The target was the anti-sigma-B factor antagonist from Cyanophyceae.

Target sequence: MSALKIFNPTGWLGGQEANPPLLQETTAAINQGAKAILIDFTHVTFVDSMGVGILVRILKRAEKDGCHLYLCAMNSSARMIMDMIGVDQVFDIHPDRESVDRAVAERFS

Starting nanobody, numbered sequentially along the chain: QVQLVESGGGLVQAGGSLRLSCAASGSIFSKNPFGWYRQAPGKQRELVAAIKSKGKAAYADSVKGRFTLSRDNAKNTVYLQMNSLKPEDTAVYYCNVGLDGRYWGQGTQVTVSS

Folding the sequences together gives this model.
């Protein structure tokens, strides 16, 4: 049940950050033994190419330790950017939190 | 610093057409995707069309079949041809390089009257 760690970034995911807080926080959770990460985009208003880069770095870090990354609630612009960059199919993207909860229950049952 | 200059906005009747252009400076034009975003008052800026450095374009569902995005590498310019315009297309349109939140033009107003 508590194997899932949930993150709720707000506003602009991206820009130019030398040490992105989302990457730091998810990395810390993975280092502490998290089995799954959810990033909930409900309050994210803008995603740019740098933001997608942050997500790819998180995915690679999670995969290294056998941690599964879930994304949910991405808006249409964010999904277009993922498609344009060519990474839309490498992420496990769900419409909402409820869909992720079902997937986590199945995976860890 | 990349400079982007949008032009081609204006007032047009519903059903009409406009062509937006975005001229880029510097050497980064040929290596980057470009996007057109739009923002209506009180709304979030949304991506409506984007084109890869190697020519493939993508469109938001709301504009598919009506908008066509192209690039002219000799002029360092991207064009957004907007046909069958609707009042809901009214917005400030922004050109963007690299799909990067740091690099915006000043925007060009498109107003579609009913």
């Amino acid at each position: 049940m508590s194997a899932l760690k949930i993150f709720n970034p707000t506003g602009w995911l991206g820009g130019q950050e030398a040490n992105p807080p989302l990457l730091q926080e998810t990395t810390a959770a993975i280092n502490q033994g998290a089995k799954a990460i959810l990033i909930d985009f409900t309050h994210v208003t803008f995603v740019d190419s740098m933001g997608v880069g942050i997500l790819v770095r998180i995915l690679k870090r999670a995969e290294k330790d056998g941690c599964h990354l879930y994304l949910c609630a991405m808006n249409s612009s964010a999904r277009m950017i993922m498609d344009m960059i060519g990474v839309d199919q490498v992420f496990d993207i769900h419409p909402d939190r409820e869909s992720v909860d079902r997937a986590v229950a199945e995976r860890f049952s | 610093q990349v400079q982007l200059v949008e032009s081609g906005g204006g007032l047009v009747q519903a059903g009409g057409s406009l062509r937006l252009s975005c001229a880029a400076s510097g050497s980064i034009f040929s290596k980057n995707p470009f996007g057109w975003y739009r923002q209506a008052p009180g709304k979030q800026r949304e991506l409506v069309a984007a084109i890869k450095s190697k020519g493939k374009a993508a469109y938001a569902d709301s504009v598919k079949g009506r908008f066509t995005l192209s690039r002219d590498n000799a002029k360092n310019t991207v064009y957004l041809q907007m046909n069958s315009l609707k009042p809901e297309d009214t917005a400030v349109y922004y050109c963007n390089v690299g799909l990067d939140g740091r690099y915006w033009g000043q925007g060009t107003q498109v107003t579609v009257s009913s």

All structures were modelled, and every effect on binding is a computed estimate that has not been tested by experiment.

## Round 1: A50->Y/I51->M

The CDR2 pair A50->Y/I51->M ranked worse than the starting design. Binder A50 had packed against target M84, whereas tyrosine also reached M80 and hydrogen-bonded to D83 and the M84 backbone. Binder K52 gained a hydrogen bond to that backbone too, while position 51 lost its marginal contact with M84. The added contacts did not explain the decline, and the starting design remained the running best.

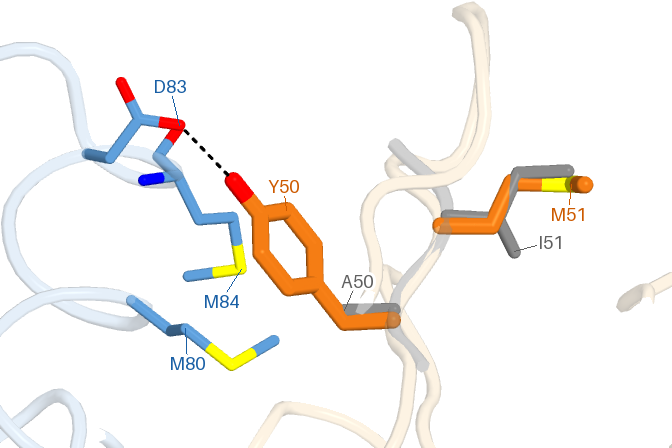
A50->Y/I51->M beside target M80, D83 and M84, with old side chains in gray, new ones in orange and target residues in blue. Only one of the repeated predictions is pictured each time, with dashes for its possible hydrogen bonds; some don't hold up in repeat predictions, and the text doesn't count them.

## Round 2: A50->L/G98->N

Combining A50->L in CDR2 with G98->N in CDR3 was disfavored by the calculation. Leucine still lay against target M84, position 98 kept its backbone hydrogen bond to target S49, and binder L99 gained contact with target I85. Crowding at position 50 was a possible cause, although neither substitution was isolated here.

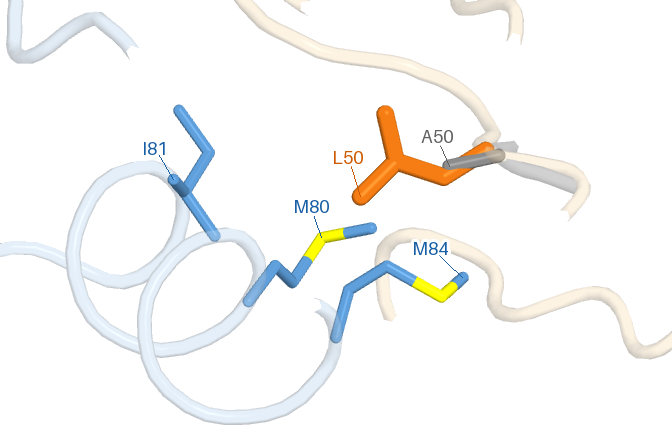
A50->L near target M80, I81 and M84.

## Round 3: Y59->Q

Y59->Q was predicted to be neutral and was not retained. Both side chains only grazed target M80, suggesting that this CDR2 position contributed little. Elsewhere, binder R102 gained contact with target W12.

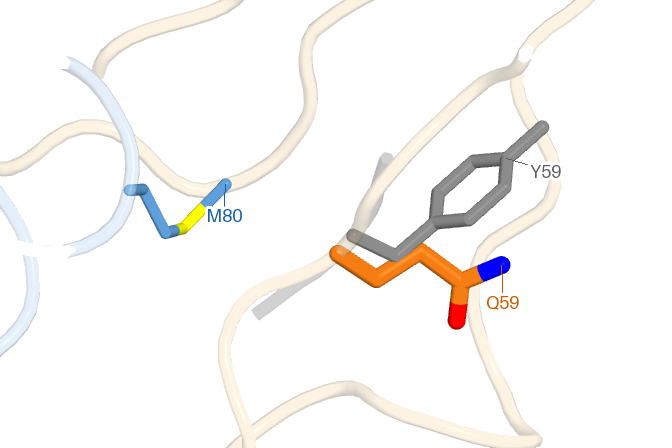
Y59->Q beside target M80.

## Round 4: R102->D

With R102->D in CDR3, the design ranked far worse. Arginine had rested against target Q16, but the aspartate variant could not be placed on the target with confidence. Losing the long side chain, or adding negative charge to a loop already near target D48, may have been responsible.

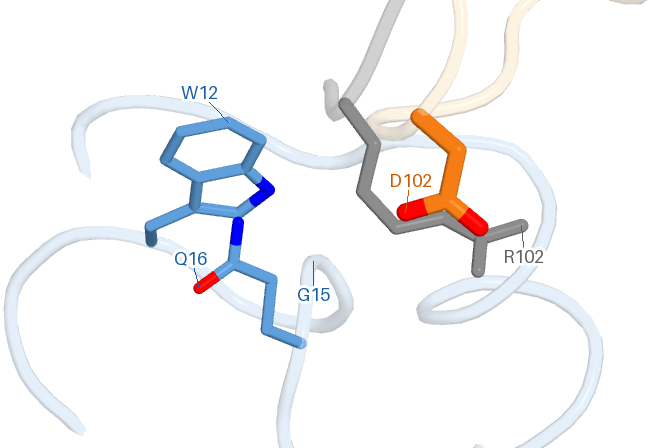
R102->D with target W12, G15 and Q16.

## Round 5: P33->I

P33->I was predicted to bind more tightly and became the running best. The CDR1 proline had made no consistent contact, whereas isoleucine packed against target M84. A branched hydrocarbon plausibly suited this nonpolar methionine by shielding more of it from water.

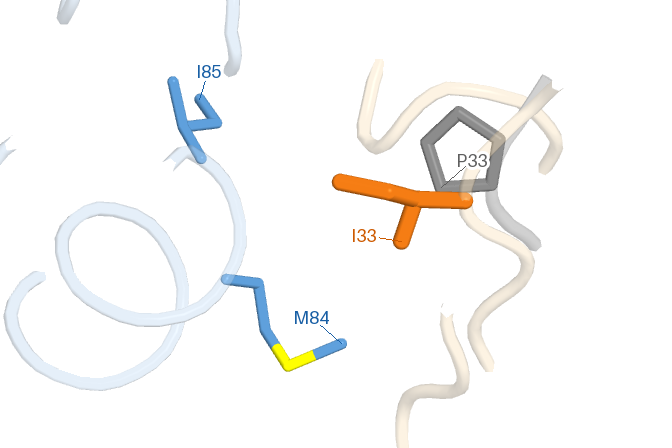
P33->I near target M84 and I85.

## Round 6: A58->K

The modelled interaction got stronger with A58->K, which joined I33 in the running best. The CDR2 alanine had scarcely reached target M80 and M84. Lysine lay along target D83 and M84 and formed a salt bridge with D83, so it probably supplied both nonpolar contact and a complementary charge.

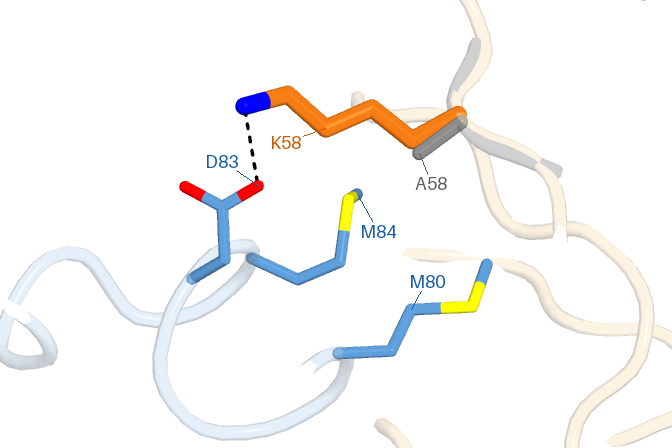
A58->K with target M80, D83 and M84.

## Round 7: I51->M

On its own, I51->M left the ranking about the same and was not kept. Methionine, like isoleucine, only brushed target M84. This pointed to A50->Y as the likelier liability in round 1, although the background had since changed.

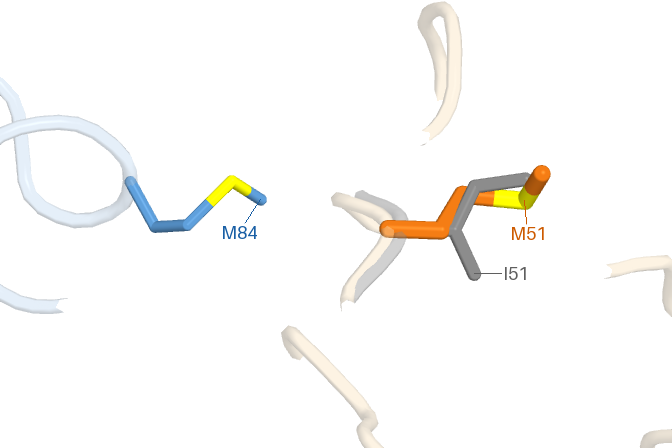
I51->M beside target M84.

## Round 8: I33->P

The reversion I33->P was predicted to be deleterious. Position 33 lost its contact with target M84, and binder L99 no longer packed against target I81. Isoleucine was retained, and may have helped to seat CDR3 as well as covering the methionine.

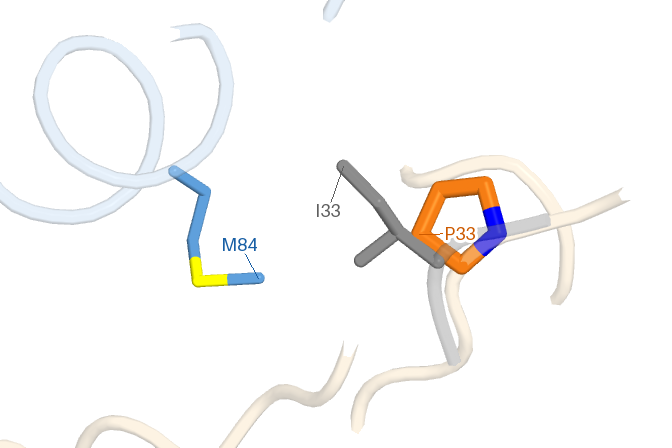
I33->P beside target M84.

## Round 9: Y59->F/L99->Y

The Y59->F/L99->Y variant was predicted to bind far more weakly. Position 59 remained at the fringe of target M80. In CDR3, tyrosine preserved the leucine's backbone hydrogen bonds to target S49 and its packing on I81 and M84, and added I85. The contacts gave no evident reason for the loss. Burying a hydroxyl among nonpolar residues might have been costly, but Y59->F could not be excluded.

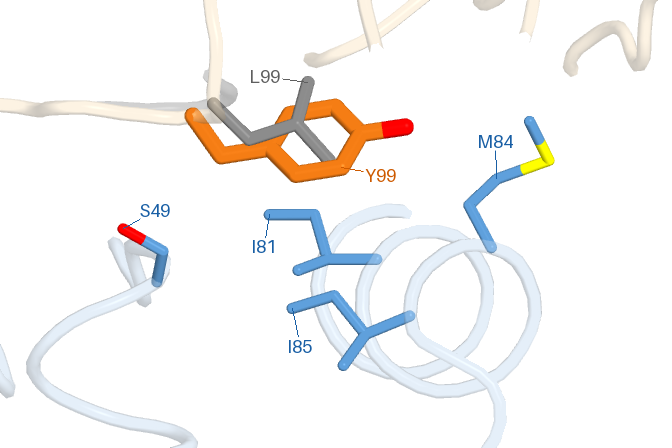
L99->Y among target S49, I81, M84 and I85.

## Round 10: G101->V

G101->V was strongly disfavored by the calculation. The backbone of this CDR3 glycine had hydrogen-bonded to target D48, and valine replaced that bond with packing against target W12 and D48. Binder D100 moved away from D48, and binder R102 lost the contacts it had by then with target W12 and G15. The added side chain appeared to displace the loop.

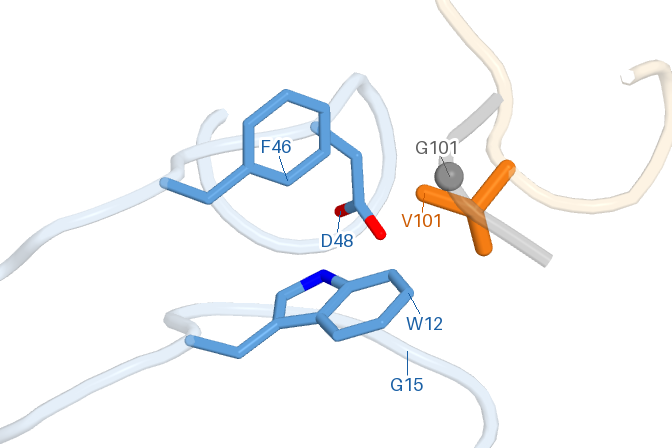
G101->V with target W12, G15, F46 and D48.

## Round 11: D100->I

D100->I ranked far below the running best. The binder's aspartate had sat near the like charge of target D48, so its removal might have been expected to help. However, isoleucine only skimmed target D48, S49 and M50, and binder R102 again lost target W12 and G15. Aspartate may have supported a CDR3 conformation worth more than any repulsion cost.

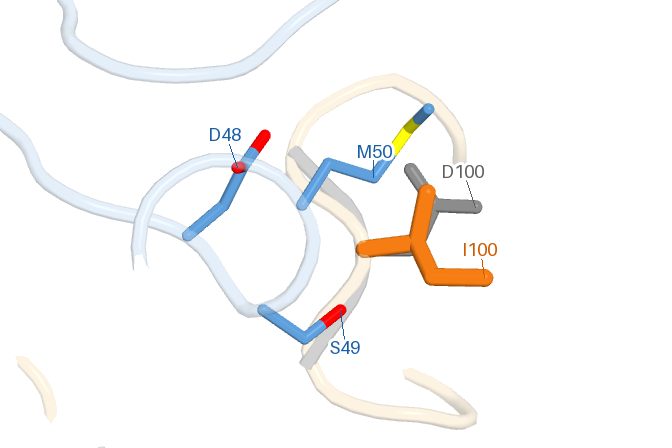
D100->I near target D48, S49 and M50.

## Round 12: G101->L

The modelled interaction became much weaker with G101->L. Leucine packed against target W12, F46 and D48 but gave up the glycine's hydrogen bond to D48, and binder L99 lost a backbone hydrogen bond to target S49. The framework also shifted, with binder R45 contacting target F46 in place of binder Y37 and W104. As with valine, there seemed to be too little room for a side chain.

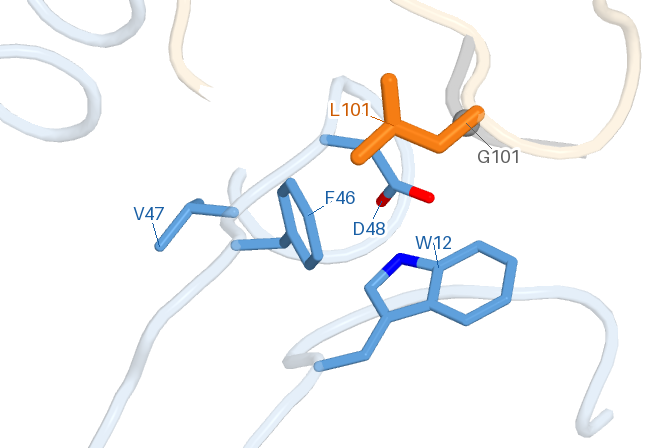
G101->L with target W12, F46, V47 and D48.

## Round 13: L99->Y/G101->L

Together, L99->Y/G101->L were predicted to be highly deleterious. Y99 kept the backbone bonds to target S49, but its packing moved from I81 and M84 to S49 and I85. L101 lay against target F46 and D48 without the glycine's hydrogen bond, while binder D100 drew away from D48 and binder R102 left target G15. Since G101->L alone had been strongly disfavored, this round revealed little about tyrosine.

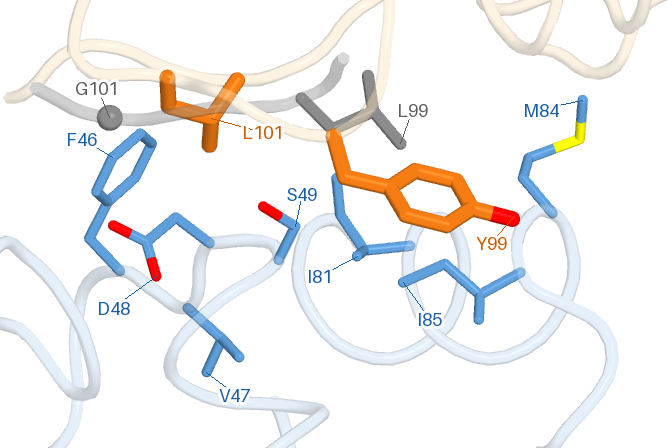
L99->Y/G101->L with target F46, V47, D48, S49, I81, M84 and I85.

## Round 14: S53->P/L99->F

S53->P/L99->F ranked better and was carried forward as the running best. Position 53, in CDR2, made no lasting target contact before or after. Phenylalanine kept the backbone bonds to target S49 and extended the leucine's packing on I81 and M84 to I85. Binder L47 lost contact with target I81, binder K52 lost a hydrogen bond to the M84 backbone, and binder D100 no longer lay close to target D48.

A ring without tyrosine's hydroxyl may have suited this nonpolar patch, or proline may have stiffened CDR2. Neither substitution was tested alone.

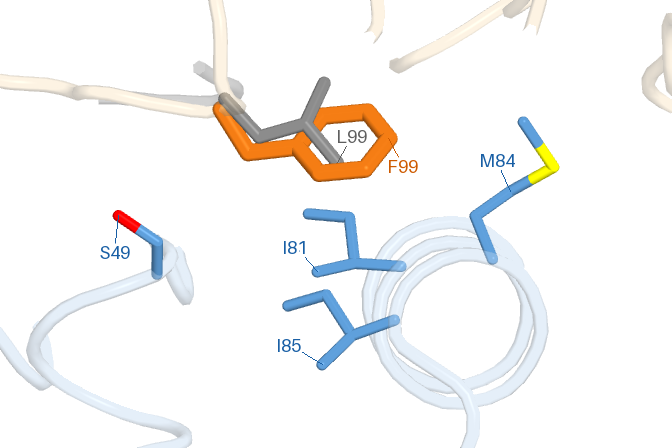
L99->F among target S49, I81, M84 and I85.

## Round 15: A50->F

A50->F was predicted to bind much more weakly. The ring reached target M80 as well as M84, but binder K58 lost its packing on target D83 and M84, and binder G98 lost its hydrogen bond to target S49. Every larger residue tried at position 50 had appeared in a design that ranked worse, consistent with bulk here disturbing the surrounding fit.

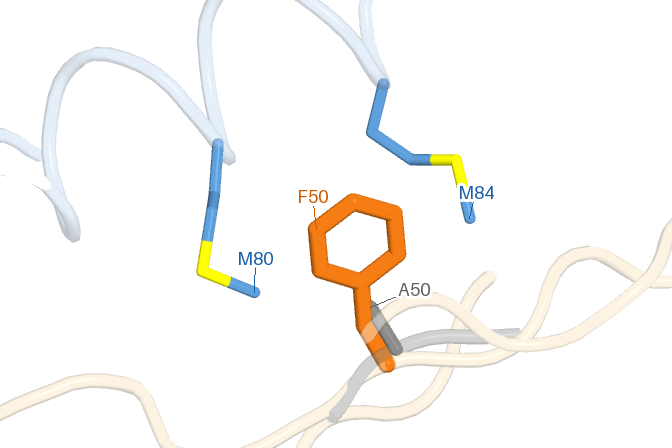
A50->F against target M80 and M84.

## Round 16: K52->R

K52->R made no appreciable difference to the ranking, and the CDR2 lysine stayed. Arginine preserved the packing on target M84 and added hydrogen bonds to the backbone of D83 and M84. These may merely have replaced comparable bonds to water.

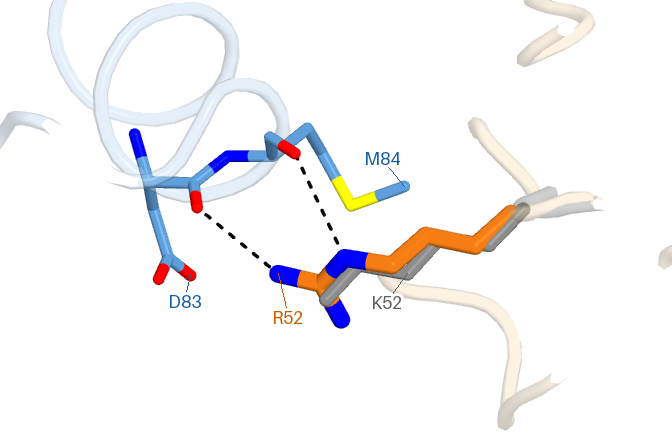
K52->R beside target D83 and M84.

## Round 17: G98->N

G98->N alone was predicted to be neutral and was not adopted. The hydrogen bond to target S49 persisted, as suited a bond made by the backbone, although binder I33 lost contact with target M84. This tolerance, albeit in a later background, suggested that A50->L had been the burden in round 2.

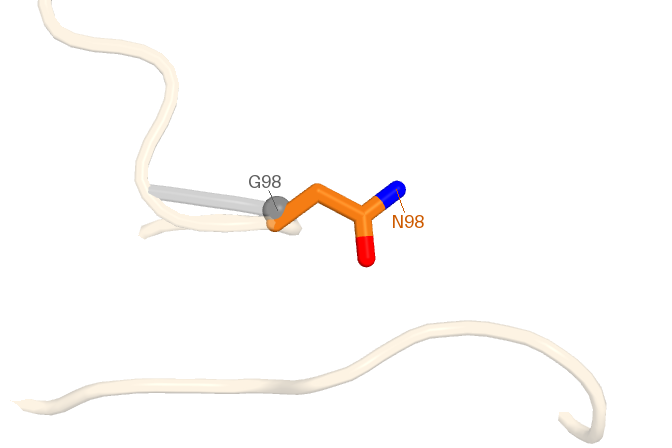
G98->N, with no target residue near enough to be drawn.

## The final design

The best design overall came from round 14 and carried P33->I/S53->P/A58->K/L99->F. It ranked far better than the starting nanobody, and its interface was modelled with confidence.

Final sequence: QVQLVESGGGLVQAGGSLRLSCAASGSIFSKNIFGWYRQAPGKQRELVAAIKPKGKAKYADSVKGRFTLSRDNAKNTVYLQMNSLKPEDTAVYYCNVGFDGRYWGQGTQVTVSS

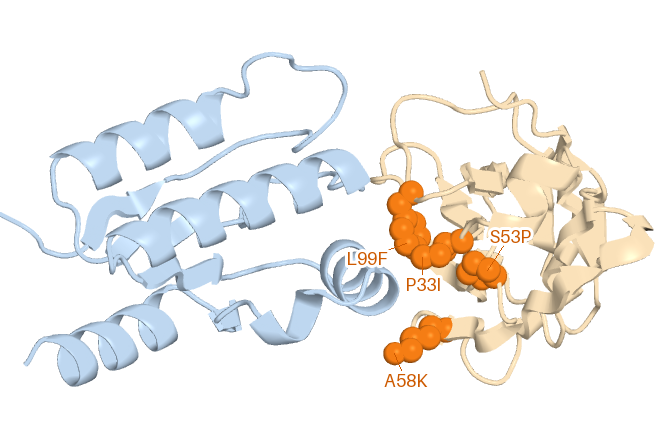
The final complex, with the target in pale blue, the binder in pale orange and side chains that differ from the start as orange spheres.

On the target's helical surface, the predictions favored enclosing M84 with binder I33, A50, K52, K58 and F99. They called for a branched nonpolar residue at 33, a small one at 50 and a long, positive side chain at 58 to pair with target D83. Lysine and arginine served about equally at 52. Phenylalanine at 99, favored together with P53, also covered target I81 and I85.

Around target D48 and S49, the predictions favored preserving the shape of CDR3, with the backbone of binder positions 98 and 99 bonded to S49, aspartate at 100, glycine at 101 and R102 against target W12, G15 and Q16. The framework completed the interface, with binder Y37 and W104 on target F46, Q44 on T45, and L47 on S77 and M80.

The calculations disfavored bulk at binder positions 50 and 101, isoleucine at 100 and aspartate at 102. Tyrosine at 99 was also suspect, although it was never tested alone. Added contacts tended not to help when they displaced existing ones.